Side-chain changes in a minibinder against a RelE/ParE family toxin

The target is a type II toxin-antitoxin system RelE/ParE family toxin from Peptostreptococcaceae.

Target sequence: MVSLHNSIGRIENLLSFAKTRDERAAILHIVNGLQTDANSIFSSHKIKKIKGINGKAFEIIKGNLRIFYTTKNNVIIILHISRKQKNKTEQKDLNLVEKRVKNM

Starting binder: MKDFLQLYFSFDDEDEPYVIFGPEVEELMKKNPKFKKFVKKMKKIAKKYPGSSVIFIFSNGKVTVKVEDGKNEEELKKAAEEALKEYLQ

Structure prediction before any mutation:
């Protein structure tokens, strides 16, 4: 039900983004929850559609963490993780999400 | 059958994001007139609440209805749940 984009590969590459144990736990909770009980994750987190890109992508918001994903053929595909800096998503993160959503 | 489907309905003056459905949603609309009616009803509802979005998550036989970024979230959520109930009956 959940997969990581091929550019990410393994869960450990996704987890290497975490700088604290709390961030690592949050990433694991969301990714594992999406796989085992997606409704629980979607009901307990804010979800926004990514605007300003050419493609269908969304973000799950957990504090300052943004977990970017898309859906294809009934599969959730994790695209990227970023931190909100100065209350905004950086253009480099949006460009990467757009590139990955187009390359699936 | 895979147990996950996400639907996204939003309206603003510049676009209609709900039409970014992939082939799997388009095929379901062709095969299921009640689902097609549900999508059409949700499109009309979303037009009444510009700036808000409604998300449906169908997973493991459950459905989650979320309303995001809306001033009238309770009213919109109630309308969305009523439309969903009609589809599922």
């Amino acid at each position: 039900m959940v997969s990581l984009h091929n550019s990410i590969g393994r869960i450990e590459n996704l987890l290497s983004f975490a700088k604290t144990r709390d961030e690592r736990a949050a990433i694991l909770h969301i990714v594992n929850g999406l796989q085992t009980d997606a409704n629980s994750i979607f009901s307990s987190h804010k979800i926004k559609k990514i605007k300003g890109i050419n493609g269908k992508a969304f973000e799950i918001i957990k504090g300052n963490l943004r977990i970017f994903y898309t859906t294809k053929n009934n599969v959730i595909i994790i695209l990227h993780i970023s931190r909100k800096q100065k209350n905004k998503t950086e253009q480099k993160d949006l460009n990467l999400v757009e590139k990955r959503v187009k390359n699936m | 059958m895979k147990d996950f489907l996400q639907l996204y309905f939003s309206f603003d003056d510049e676009d209609e994001p709900y039409v970014i459905f992939g082939p799997e949603v388009e095929e379901l609309m062709k095969k299921n007139p009640k689902f097609k009616k549900f999508v059409k009803k949700m499109k009309k509802i979303a037009k009444k609440y510009p700036g808000s979005s409604v998300i449906f998550i169908f997973s493991n036989g459950k459905v989650t209805v979320k309303v995001e970024d809306g001033k009238n979230e309770e009213e919109l959520k109630k309308a969305a749940e009523e439309a969903l109930k009609e589809y599922l009956q």

Every structure and binding effect described here is a computational prediction, not a measurement.

(1) The first trial applies S59→N + T64→H + E68→Y to the starting binder, the initial baseline. S59 grazes target A38 and N39, T64 hydrogen-bonds to target N39 and touches S43, and E68 lies against target I47, hydrogen-bonding to its backbone. The modelled interaction gets much weaker. No reliable pose emerges to explain why, and the baseline stays.

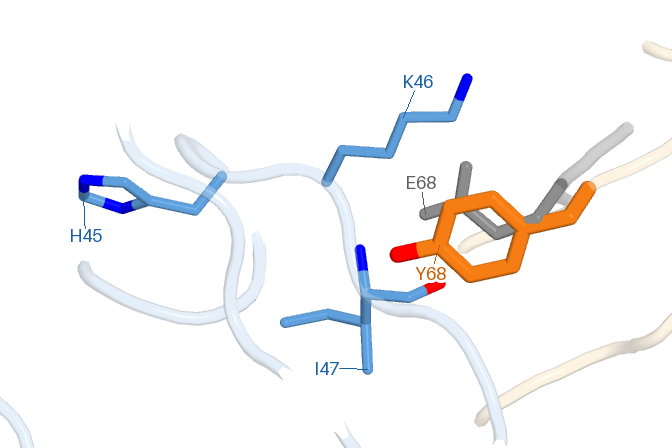
E68→Y overlaid on the baseline pose near target H45, K46 and I47, with the old side chain gray, the new one orange and target residues blue. Only one of the repeated predictions is pictured each time, with dashes for its possible hydrogen bonds; the text follows the consensus of the predictions, so the two can differ.

(2) Next comes Y8→D + S59→N + T64→H, where Y8, on the binder's first strand, rests against target K49 and F58. This combination is predicted to strengthen binding and becomes the baseline. In a shifted pose, D8 forms salt bridges with target K49 and K56, while N59 and H64 hydrogen-bond to target N39 and pack against F42. Binder D69 loses its salt bridge to target K48. A carboxylate between lysines plausibly helps, especially as the other two changes fared poorly without it, but it is not tested alone.

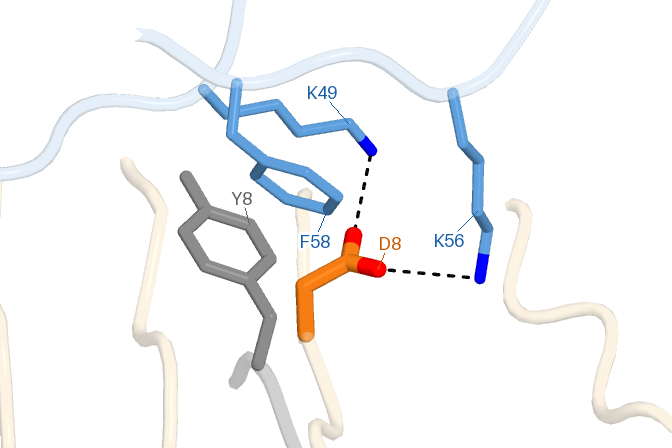
Y8→D beside target K49, K56 and F58.

(3) In F4→Y + E24→D + I55→L, F4 sits among target F42, T71, N74 and I76, helical E24 skims target N73 and N74, and I55 covers target I47, K48, K49 and F58. The result is computed to be highly unfavorable, with no trustworthy pose. An added hydroxyl or a reshaped aliphatic side chain may fit these largely nonpolar contacts badly.

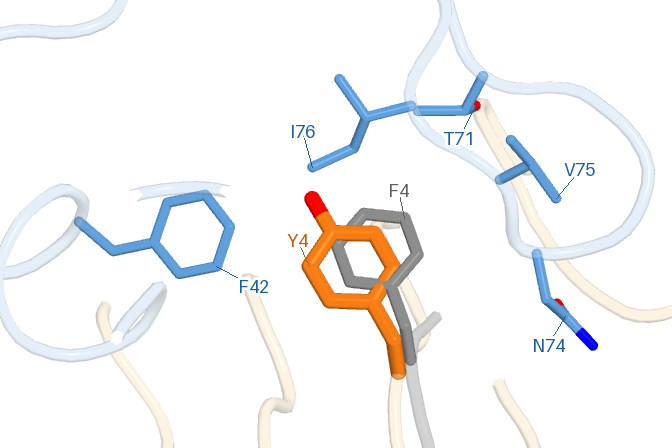
F4→Y overlaid on the baseline pose among target F42, T71, N74, V75 and I76.

(4) I20→Q + E68→Y alters a loop residue whose backbone hydrogen-bonds to target K56 and a third-strand residue now touching target K48. The variant is superior by the score, and both changes join the baseline. Q20 keeps the backbone bond, Y68 spreads across target K46, I47 and K48, and binder D69 regains its salt bridge. The ring probably offers the lysines' hydrocarbon stems a broad surface, though Q20 may share the credit. Since Y68 also featured in trial 1, its value seems to depend on context.

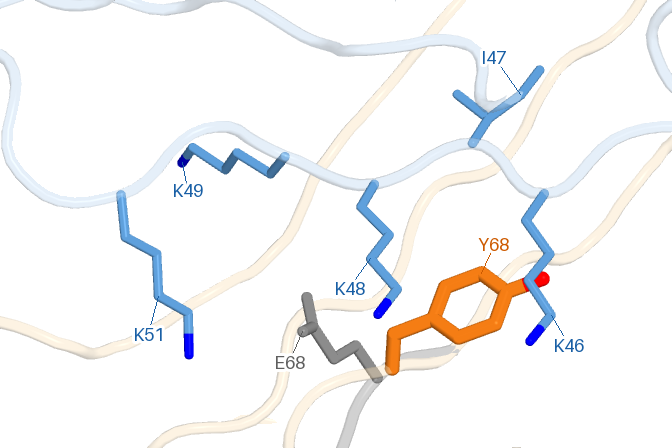
E68→Y with target K46, I47, K48, K49 and K51.

(5) Q20→L + H64→T + Y68→K replaces the loop residue at target K56, the histidine against target N39, F42 and S43, and the tyrosine over target K46 to K48. It is predicted to be severely damaging, and no dependable pose is found. Lysine may be repelled by the target's lysines, and threonine offers less surface than histidine.

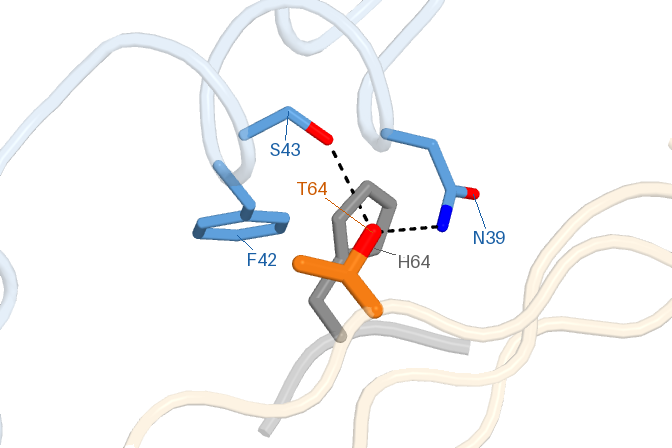
H64→T near target N39, F42 and S43.

(6) With E24→R + N60→D, the outgoing glutamate touches target N73 and the loop asparagine just reaches target N39. The pair is predicted to be tolerated, with essentially no difference, so the baseline stands. R24 hydrogen-bonds to target N74 and D60 remains marginal, while binder Y68 leaves target I47 and the salt bridge to target K48 disappears. Gains and losses may cancel.

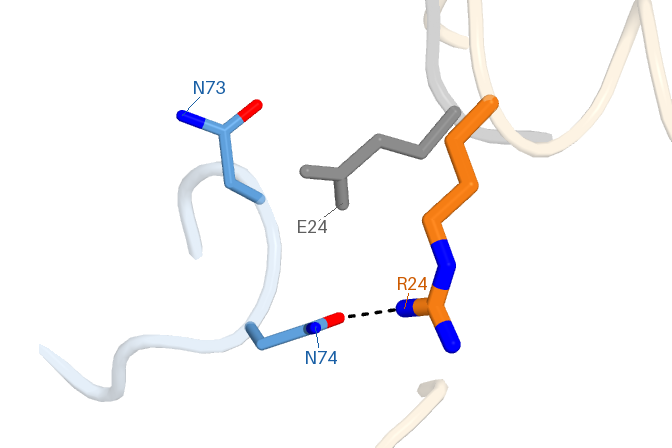
E24→R beside target N73 and N74.

(7) N59→V + D69→W changes a second-strand residue that hydrogen-bonds to target N39 and contacts F42, and a loop residue that pairs with target K48 and touches K51. The design is far inferior by the score and cannot be placed with confidence. Valine lacks a hydrogen-bonding side chain and tryptophan lacks a charge, and either loss could matter.

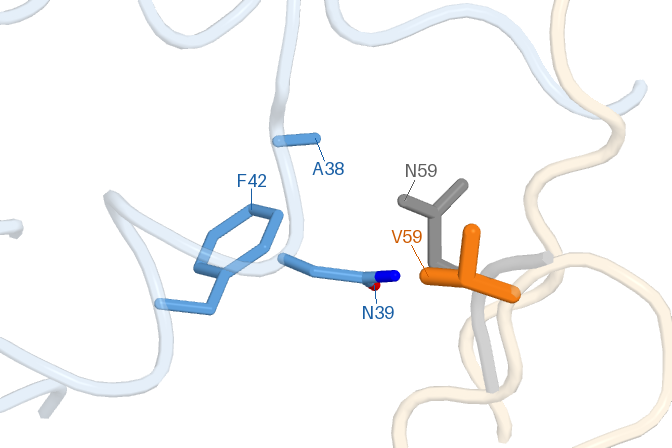
N59→V near target A38, N39 and F42.

(8) The changes here are L5→M + Q6→M + Y68→F. L5 only brushes target N74, Q6 lies against target F58, Y69 and T71 and hydrogen-bonds to that tyrosine, and Y68 covers target K46 to K48. The modelled interaction gets far weaker, leaving the pose uncertain. Losing the glutamine's hydrogen bond is one plausible cause, although the effects are not separated.

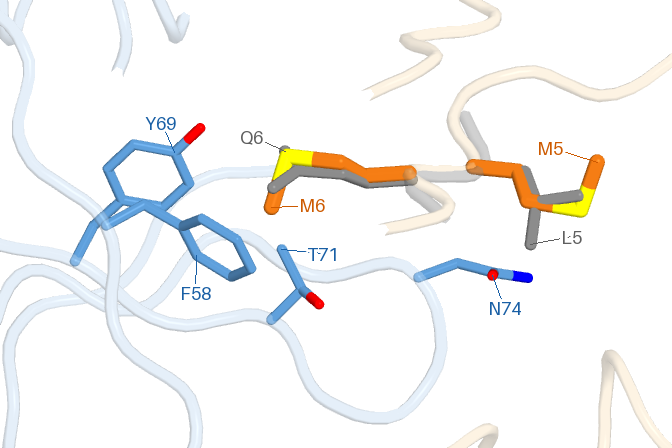
Q6→M + L5→M overlaid on the baseline pose near target F58, Y69, T71 and N74.

(9) Q20→R + E24→D + K66→E involves the contacts with target K56 and N73, along with a third-strand lysine that hydrogen-bonds to the backbone of target F42 and H45 and leans on I47. This set is predicted to weaken binding greatly and yields no credible pose. Glutamate cannot donate hydrogen bonds to backbone carbonyls as lysine can, and arginine may be unwelcome beside target K56.

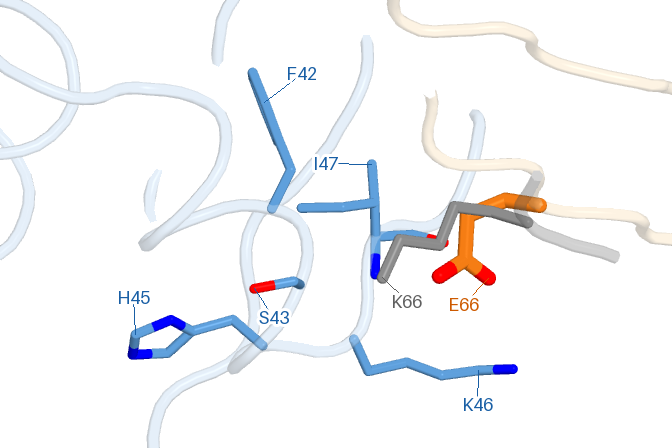
K66→E with target F42, S43, H45, K46 and I47.

(10) K62→L + K66→A removes two third-strand lysines, the first touching target N39 and the second bonded to the target backbone. The outcome is computed to be strongly unfavorable. L62 still meets target N39, but A66 makes no hydrogen bonds and hardly reaches target I47. Binder N59 also leaves target F42, and the salt bridge to target K48 goes. Truncating K66 is the likelier cause, as its amine appears to anchor the end of the target's helix.

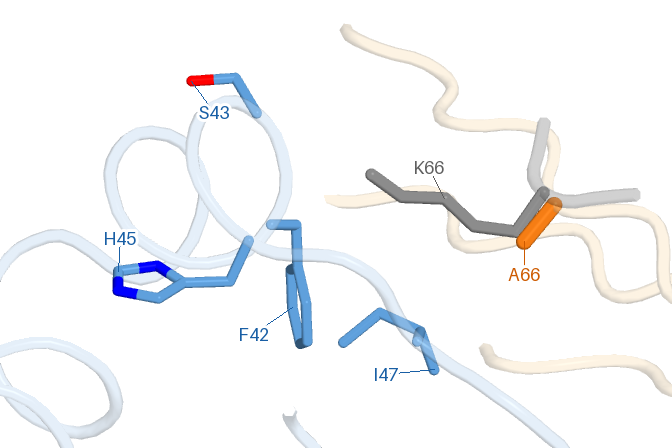
K66→A near target F42, S43, H45 and I47.

(11) In E24→A + I57→W + D69→R, the original residues touch target N73, pack against target F42 and pair with target K48, respectively. The variant is much inferior by the score, and its placement is unreliable. Tryptophan may crowd target F42, while arginine brings positive charge toward target K48 and K51.

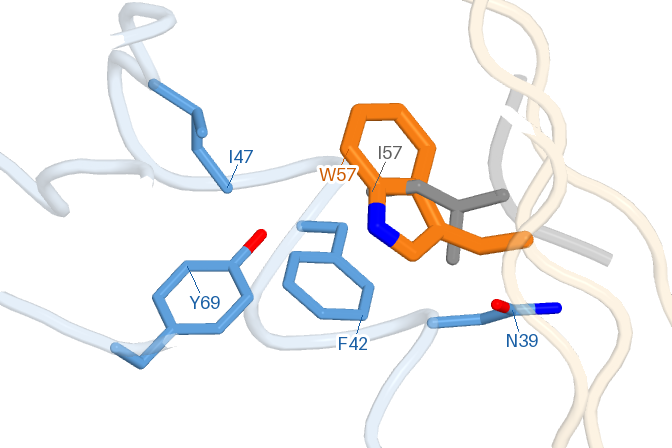
I57→W among target N39, F42, I47 and Y69.

(12) Q20→I + N59→S restores two starting residues at positions that hydrogen-bond to target K56 and N39. Together they are predicted to be very damaging. S59 keeps hydrogen bonds to target N39 but no longer packs against it, and I20 loses the backbone bond. Binder K66, Y68 and D69 also shed contacts along target K46 to K48. Isoleucine made that backbone bond in trial 2, so a subtle change in seating seems likelier than an outright incompatibility.

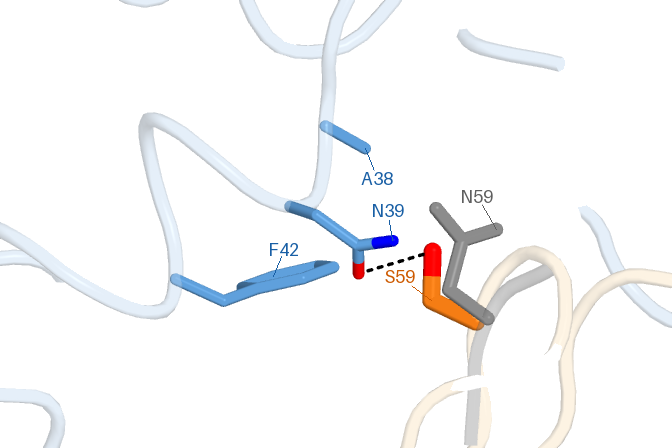
N59→S beside target A38, N39 and F42.

(13) Q20→V + K62→P + D69→I replaces residues that contact target K56, N39 and the K48/K51 pair, in that order. Modelled binding gets much weaker, and no convincing pose results. Proline may disrupt the binder's third strand, and isoleucine cannot form a salt bridge.

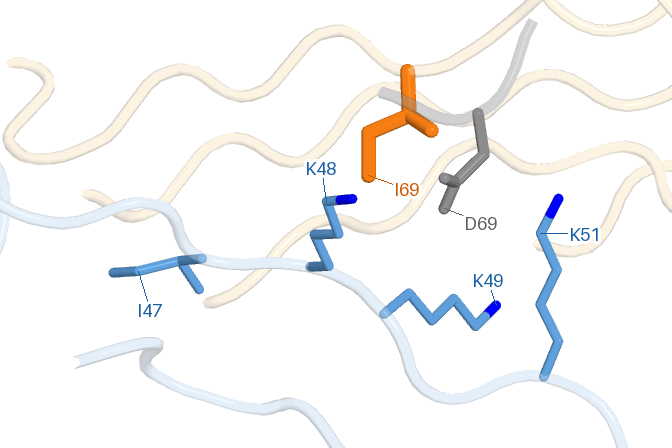
D69→I overlaid on the baseline pose near target I47, K48, K49 and K51.

(14) Q6→L + D8→F + S53→G targets the hydrogen bond to target Y69, the salt bridges to target K49 and K56, and a second-strand serine that grazes target K49 and K51. The trial is computed to be very unfavorable, without a reliable pose. Stripping polar partners from the first strand is a likely reason, and glycine may also loosen the second.

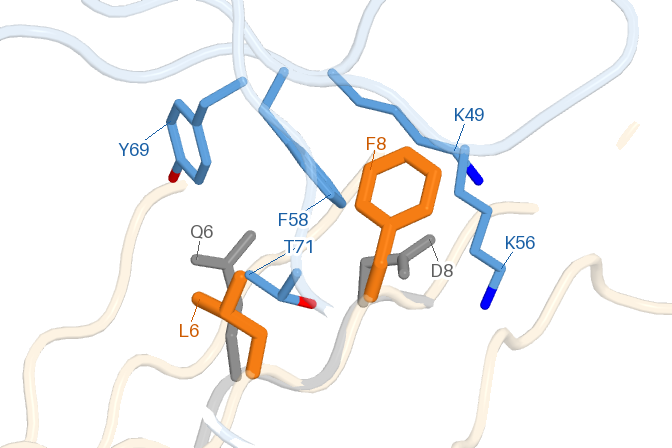
D8→F + Q6→L overlaid on the baseline pose with target K49, K56, F58, Y69 and T71.

(15) F4→I + D8→E alters the ring set among target F42, T71, N74 and I76, and the aspartate bridging target K49 and K56. The pair is predicted to weaken binding sharply. I4 touches the same residues as F4, but E8 retains only target K49, losing K56 and F58. Among other shifts, binder G51 loses its backbone bond to target K51. Side-chain length at position 8 may therefore matter as well as charge, though isoleucine could also fill its site less well.

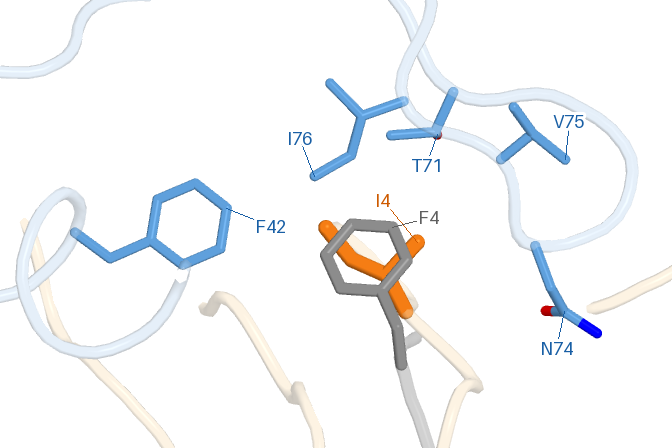
F4→I among target F42, T71, N74, V75 and I76.

(16) F4→R + I57→M + D69→H changes two residues packed against target F42 and the partner of target K48. The modelled interaction gets far weaker, with no pose that can be trusted. Arginine would put a charge into a largely hydrophobic patch, and histidine gives up the negative charge beside the lysine, so the baseline is retained.

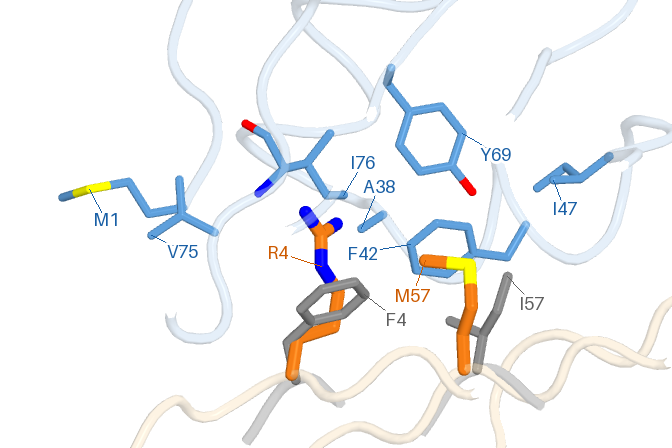
F4→R + I57→M overlaid on the baseline pose near target M1, A38, F42, I47, Y69, V75 and I76.

The best design is that of trial 4, carrying Y8→D + I20→Q + S59→N + T64→H + E68→Y. It is far superior to the start by the score, and its interface is confidently predicted.

Final binder: MKDFLQLDFSFDDEDEPYVQFGPEVEELMKKNPKFKKFVKKMKKIAKKYPGSSVIFIFNNGKVHVKVYDGKNEEELKKAAEEALKEYLQ

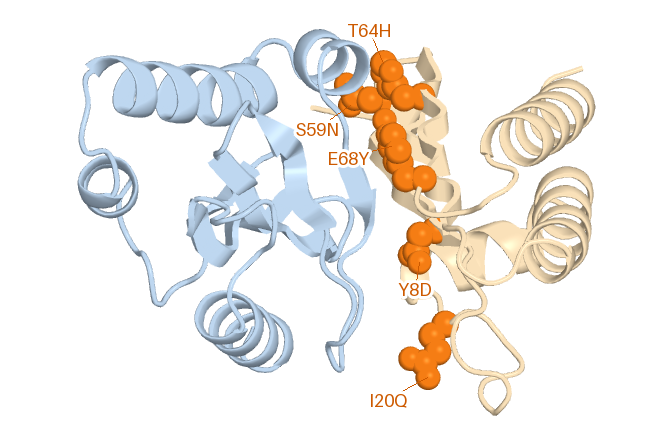
The final complex, with the target pale blue, the binder pale orange and side chains that differ from the start as orange spheres.

Against this target, the predictions favor a binder sheet that combines hydrophobic packing with well-placed polar groups, although no change was tested singly. Binder F4 and I57 cover target F42, I55 covers target I47 and F58, and aromatic Y68 lies along target K46 to K48. The target's lysines appear to suit short acids, with D8 at target K49 and K56 and D69 at target K48. Hydrogen bonds come from binder Q6 to target Y69, N59 and H64 to target N39, the Q20 backbone to target K56, and K66 to the backbone of target F42 and H45. Binder positions 24 and 60 look more permissive. The predictions argue against positive charge facing the target's lysines, nonpolar replacements for the hydrogen-bonding side chains, lengthening D8, shortening K66 and reshaping the hydrophobic residues around target F42.